The target is a winged helix DNA-binding domain-containing protein from an Acidobacteriota bacterium.

Target sequence: MLIVLQTGSGLFVDFDRHLTSSARLSIVAALVNNDRLSFTELKARTGLADGNLHIQTKKLEEHGYLIKTKAPRGGRSVTFFHLSTEGLGAFELHIRKLQRILDARVTLPMPVSRVEYQDASRVW

Starting nanobody, numbered sequentially along the chain: QVQLQESGGGLVQPGGSLRLSCAASGSVSSIRAVGWYRQPPGKQREWVATIRDNGSTVYADSVKGRFAISRDNAKNTVYLQMNDLKPEDTAVYYCNAVTRDSNSWGQGTQVTVSS

Co-folded model of the target and the binder:
């Protein structure tokens, strides 16, 4: 999905379509700092309904951003979800694109001394 | 940017072992994860294993128990130890490193498992 942001600098940002969905972005964000999550854990962290979570994880896996493996837990075979290196890279790039939009705002003239703000640091 | 160079591929008999190396240079302190992928002849590239900056590892089900990914931070090198190799492991093996700003691939190293 292409989002065109017109500023004084003429900035244009081409977002990754797989990460413009709030559901898929939430799934990927949950896996950035967690080495693996089961379906139940991923559901709890994302708040997605079962059917939606199944659909969105399938889409991410088909695109290559998400990996499934099976491992034993409590005598059962449990499916775990992992972020591929490609998925991690795509998420990091997505965040950088958002930062560029923020930086474009910062490079526009602002009313003198009326706004104090911090650079948006990643909190994960 | 991170530059990656794979090495250690070759021809090996079934049941044999190889150790692949992925040497990283450039902005190596920013690497968040390194993955190994492989492309068998005539097939799509598939994920094999990942090591993250916190040291955690994960393996594809098809290689679990036979392959081991590890890292030597002093040499900026990630290894893939491949044991009990089978003909279906024949592929070009690629390493991939992701940073905050980039997603870099090596050029690949050929592994051939045949009698």
């Amino acid at each position: 999905m292409l989002i065109v942001l017109q500023t004084g600098s003429g900035l244009f940002v081409d977002f990754d379509r797989h990460l413009t969905s709030s559901a898929r972005l939430s799934i990927v964000a949950a896996l950035v700092n967690n080495d693996r999550l089961s379906f139940t854990e991923l559901k709890a962290r994302t708040g997605l309904a079962d059917g939606n979570l199944h659909i969105q994880t399938k889409k991410l896996e088909e695109h290559g951003y998400l990996i499934k493996t099976k491992a034993p837990r409590g005598g059962r075979s449990v499916t775990f979800f992992h972020l591929s290196t490609e998925g991690l890279g795509a998420f990091e790039l997505h965040i950088r694109k958002l930062q560029r939009i923020l930086d474009a705002r910062v490079t526009l003239p602002m009313p003198v001394s009326r706004v104090e703000y911090q650079d948006a640091s990643r909190v994960w | 940017q991170v530059q990656l160079q794979e090495s250690g591929g070759g021809l090996v008999q079934p049941g044999g072992s190889l150790r692949l190396s992925c040497a990283a240079s450039g902005s190596v302190s920013s690497i968040r994860a390194v993955g190994w992928y492989r492309q068998p002849p005539g097939k799509q590239r598939e994920w094999v294993a990942t090591i993250r900056d916190n040291g955690s590892t994960v393996y594809a089900d098809s290689v679990k128990g036979r392959f081991a990914i590890s890292r030597d931070n002093a040499k900026n090198t990630v290894y893939l130890q491949m044991n009990d190799l089978k003909p279906e492991d024949t592929a070009v093996y690629y390493c991939n490193a992701v940073t905050r700003d980039s997603n870099s691939w090596g050029q690949g190293t050929q592994v051939t498992v045949s009698s």

All structures and outcomes here come from computation, not from measurement.

## Candidate 1: S56Y

S56, in the binder's CDR2, hydrogen-bonds to target D35 and packs against it. In the prediction, the S56Y mutant looks like a large improvement, and it becomes the baseline.

Tyrosine gives up the hydrogen bond but packs against both target D35 and H82. The ring probably covers surface that serine cannot reach, although the pose also shifts, so the gain may not be purely local.

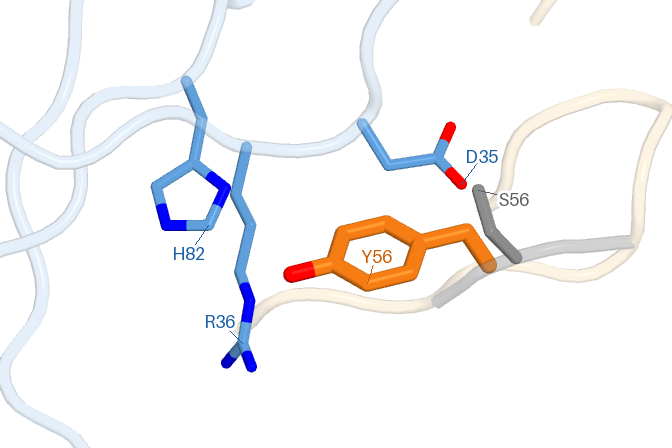
S56Y, with the old side chain in gray, the new one in orange, and target D35, R36 and H82 in blue. Throughout, dashed lines are the polar contacts of just the one model drawn; the discussion ignores those that don't recur across predictions.

## Candidate 2: R100H

In the baseline, R100 of CDR3 forms a salt bridge with target E92. Following R100H, the binder is expected to bind about as tightly as before, and the baseline stands.

The salt bridge goes, and the histidine's backbone hydrogen-bonds to target R96. Either the bridge adds little or the new bond offsets its loss.

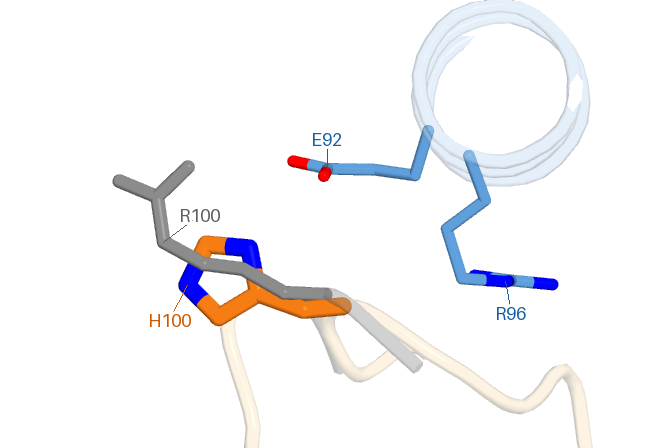
R100H with target E92 and R96.

## Candidate 3: V34H

V34 in CDR1 only grazes target T85. Predicted affinity following V34H decreases relative to the baseline, so valine stays.

Histidine makes the same marginal contact, which leaves the drop unexplained. This position usually points into a nanobody's core, where a polar ring may fit poorly.

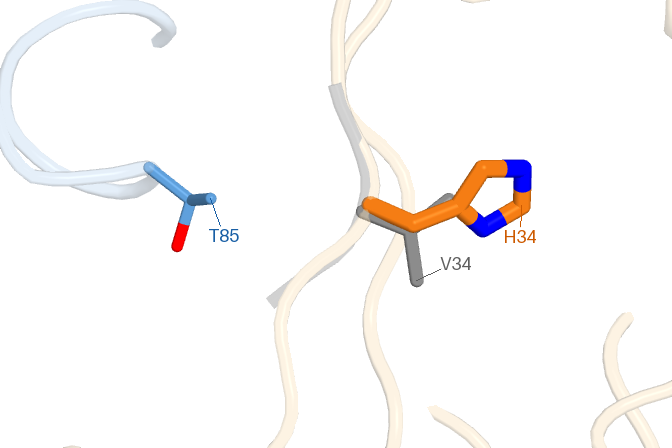
V34H with target T85.

## Candidate 4: V58S

V58 in CDR2 rests against target H82. As modelled, the V58S mutant looks like a step backward and is set aside.

Serine hardly reaches that histidine. A smaller, polar side chain probably lacks the nonpolar surface that valine offers the ring.

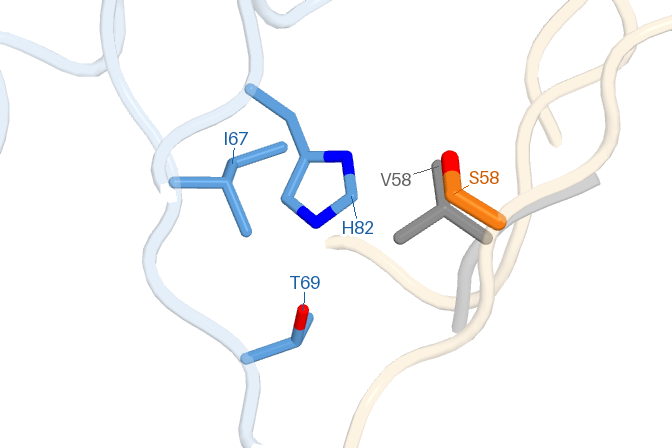
V58S with target I67, T69 and H82.

## Candidate 5: D101W

D101 in CDR3 hydrogen-bonds through its backbone to target R96. Following D101W, the binder is predicted to bind far less tightly, so aspartate remains.

The variant cannot be placed reliably on the target, so its contacts are unknown. A bulky ring may disturb the loop, and losing a negative charge near the target's arginine may also hurt.

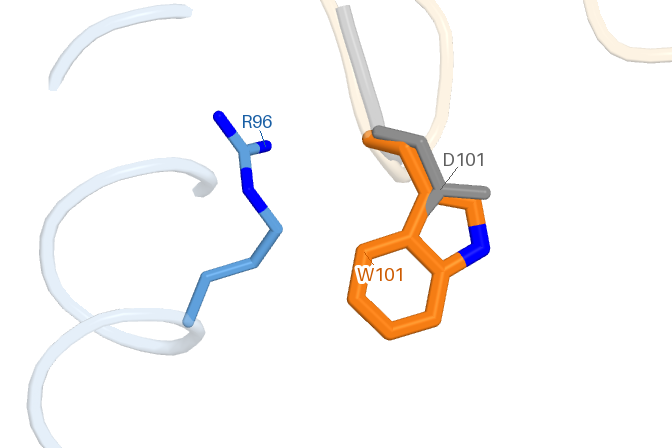
D101W laid onto the baseline's pose, with target R96.

## Candidate 6: R100E

R100E reverses the charge of the CDR3 arginine that pairs with target E92. Computed affinity is roughly maintained, and the baseline is unchanged.

Like histidine, glutamate makes a backbone hydrogen bond to target R96. With such different residues faring alike, the side chain here seems to matter little.

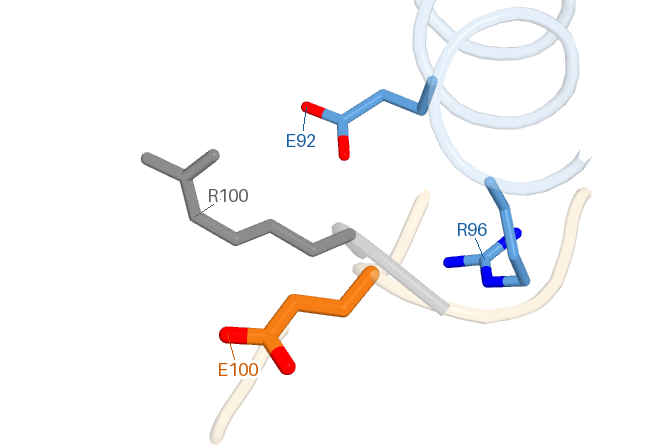
R100E with target E92 and R96.

## Candidate 7: A33V

A33 in CDR1 lightly brushes target T85 and L88. The A33V mutant looks like a large step backward in the prediction and is dropped.

Valine packs against both residues, but binder T50 loses its packing on target T85. The branched side chain may crowd a close fit, gaining contacts at a neighbour's expense.

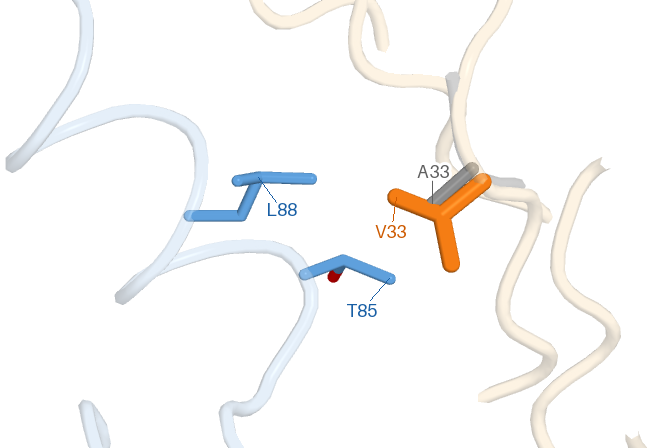
A33V with target T85 and L88.

## Candidate 8: R52K

R52 in CDR2 forms a salt bridge with target D35 and hydrogen-bonds to the backbone of target V32. Following R52K, the binder is expected to bind more tightly, and the substitution joins the baseline.

Lysine keeps only the salt bridge, which suggests that the charge pair is what counts. The contacts do not explain the gain, though a slimmer side chain may sit more easily beside this target loop.

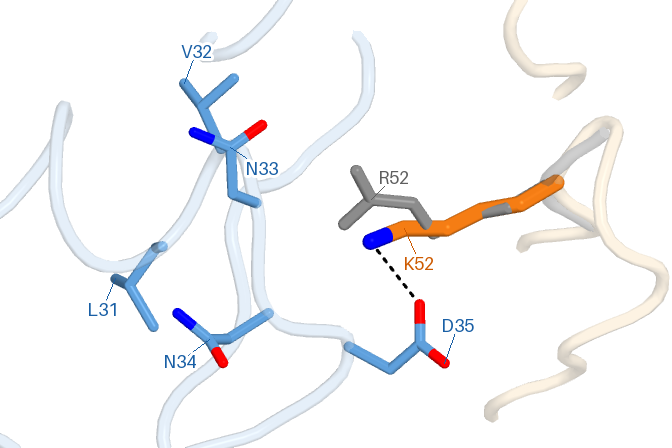
R52K with target residues L31 through D35.

## Candidate 9: S102D

S102 in CDR3 makes only glancing contact with target R96. Predicted affinity following S102D stays about level with the baseline, which keeps its serine.

Aspartate finds no lasting partner on the target. Placing an acid near an arginine does not ensure a salt bridge.

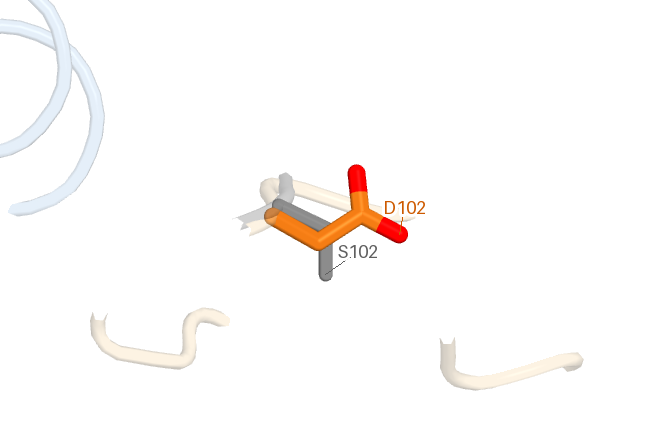
S102D, with no target residue close enough to draw.

## Candidate 10: T99S

T99 in CDR3 is just within reach of target E92. The modelled T99S mutant looks like a major setback, so threonine stays.

No dependable pose emerges, so contacts cannot account for the loss. Threonine's branched side chain may help hold CDR3 in shape.

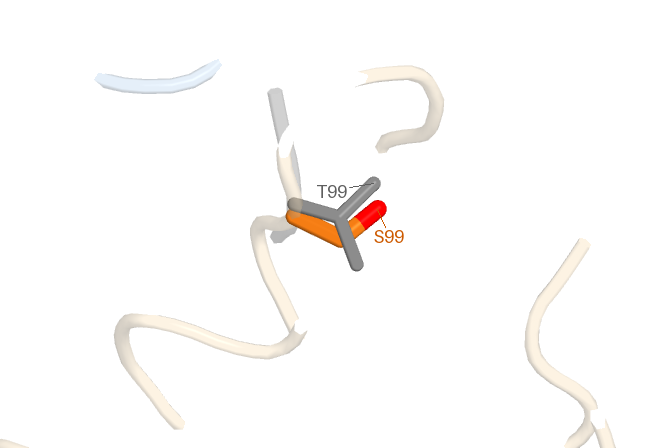
T99S laid onto the baseline's pose, with no target residue close enough to draw.

## Candidate 11: A33F

A33F puts an aromatic ring where the CDR1 alanine skims target T85 and L88. This binder is predicted to bind far less tightly than the baseline and is discarded.

Its placement on the target is uncertain. Together with A33V, the result suggests that there is little room here beyond a methyl group.

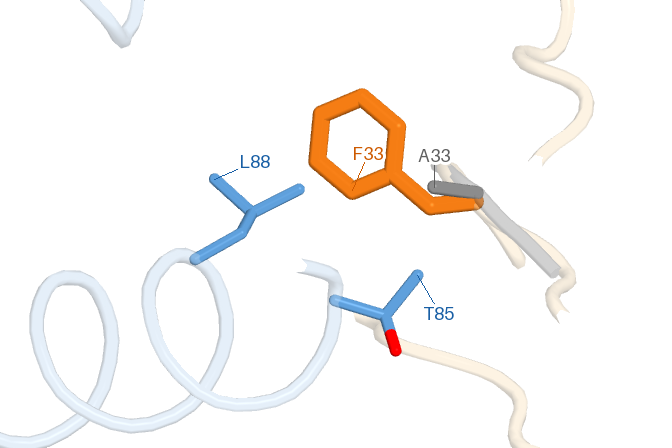
A33F laid onto the baseline's pose, with target T85 and L88.

## Candidate 12: V34M

V34M lengthens the CDR1 side chain at the fringe of target T85. Computed affinity decreases, and valine is retained.

Methionine adds no real contact, while binder Y37 loses its hydrogen bonds to the backbone of target T85 and E86. Methionine and histidine are both larger than valine, so size may be their shared problem.

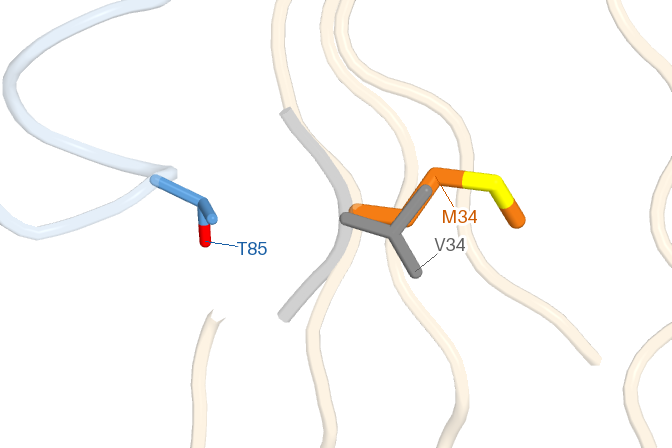
V34M with target T85.

## Candidate 13: Y56W

Y56 in CDR2 lies against target D35 and H82. In the prediction, the Y56W mutant looks much worse than the baseline, so tyrosine stays.

Tryptophan still packs on target D35 but no longer on H82. Serine also lacks that contact, which suggests that tyrosine has the size and shape to span both.

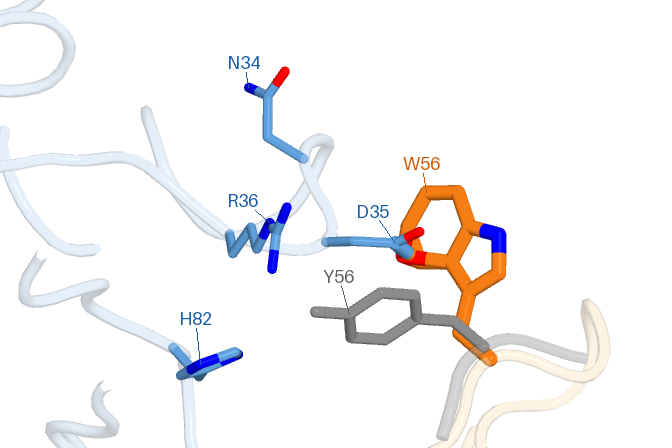
Y56W with target N34, D35, R36 and H82.

## Candidate 14: N96A

N96 in CDR3 hydrogen-bonds to target T85. Following N96A, the binder is expected to hold the target far less tightly, and asparagine is kept.

Alanine scarcely meets that threonine. Binder Y37 trades a hydrogen bond to it for packing, and binder W47 loses contact with target T69. New contacts from binder T50 to target T85 and binder N103 to target G89 do not compensate. The asparagine probably organizes a polar network around target T85.

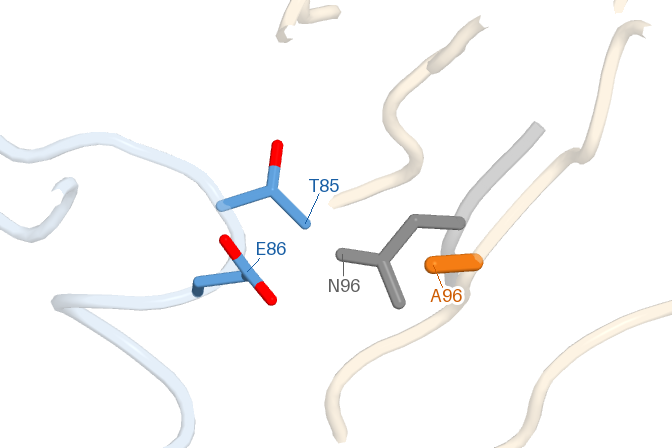
N96A with target T85 and E86.

## Candidate 15: G35F

G35 in CDR1 has minimal contact with target T85. Predicted affinity following G35F falls sharply, so glycine remains.

Phenylalanine packs against target S84, T85 and L88, and binder Y37 and N96 gain packing on that threonine. However, Y37 loses its hold on target E86, and binder V98 comes off target G89. The ring probably pushes its neighbours out of place along the target helix.

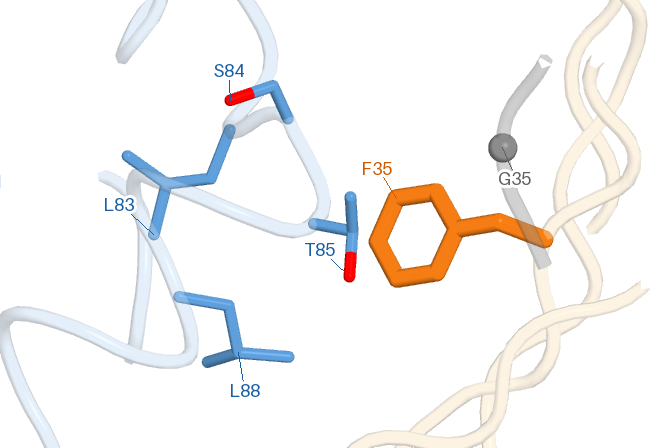
G35F with target L83, S84, T85 and L88.

## Candidate 16: R32L

R32 in CDR1 forms a salt bridge with target E92. As modelled, the R32L mutant looks like an improvement, and it becomes the baseline.

Leucine packs against target L88 and E92. Covering nonpolar surface on this helix is plausibly worth more than a salt bridge that must compete with water.

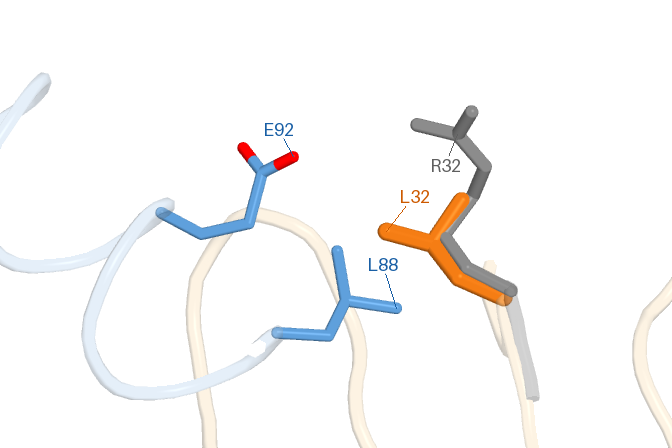
R32L with target L88 and E92.

## Candidate 17: G35A

G35A adds a methyl group to the CDR1 glycine that grazes target T85. The binder is predicted to bind about as tightly as the baseline, and the substitution is not carried forward.

Alanine packs on that threonine, but binder Y37 loses its hydrogen bonds to the backbone of target T85 and E86, along with its packing on E86. Gain and loss appear to cancel.

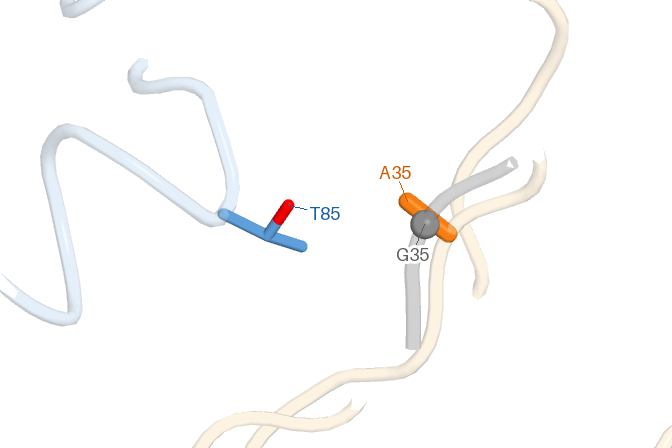
G35A with target T85.

## What the target wants

The best design combines S56Y, R52K and R32L. It is predicted to bind far better than the starting nanobody, and its interface is modelled with confidence.

Final sequence: QVQLQESGGGLVQPGGSLRLSCAASGSVSSILAVGWYRQPPGKQREWVATIKDNGYTVYADSVKGRFAISRDNAKNTVYLQMNDLKPEDTAVYYCNAVTRDSNSWGQGTQVTVSS

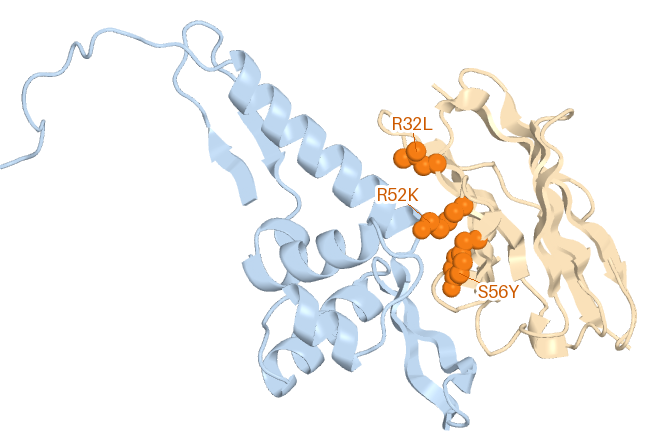
The final complex, with the target in pale blue, the binder in pale orange, and binder L32, K52 and Y56 as orange spheres.

Along the target helix that carries T85, the predictions favor hydrogen bonds to that threonine from binder Y37 and N96, beside nonpolar packing on target L88 from binder L32 and V98. Target E86 takes a salt bridge from binder R45 and packing from binder Y37 and W105.

At target D35, they favor lysine at binder position 52, supported by a hydrogen bond from N54, and a tyrosine at 56 that also reaches target H82. Binder V58 adds nonpolar contact with that histidine, and binder W47 covers target I67 and T69.

They also favor keeping the binder compact at A33, V34 and G35, where alanine is tolerated in place of the glycine, and retaining T99 and D101. Binder positions 100 and 102 accept the substitutions tried without benefit. The changes to avoid are crowding positions 33 to 35, putting tryptophan at 56 or 101, and trimming V58, N96 or T99. Extra packing appears to help only where it leaves the neighbouring contacts on the helix largely intact.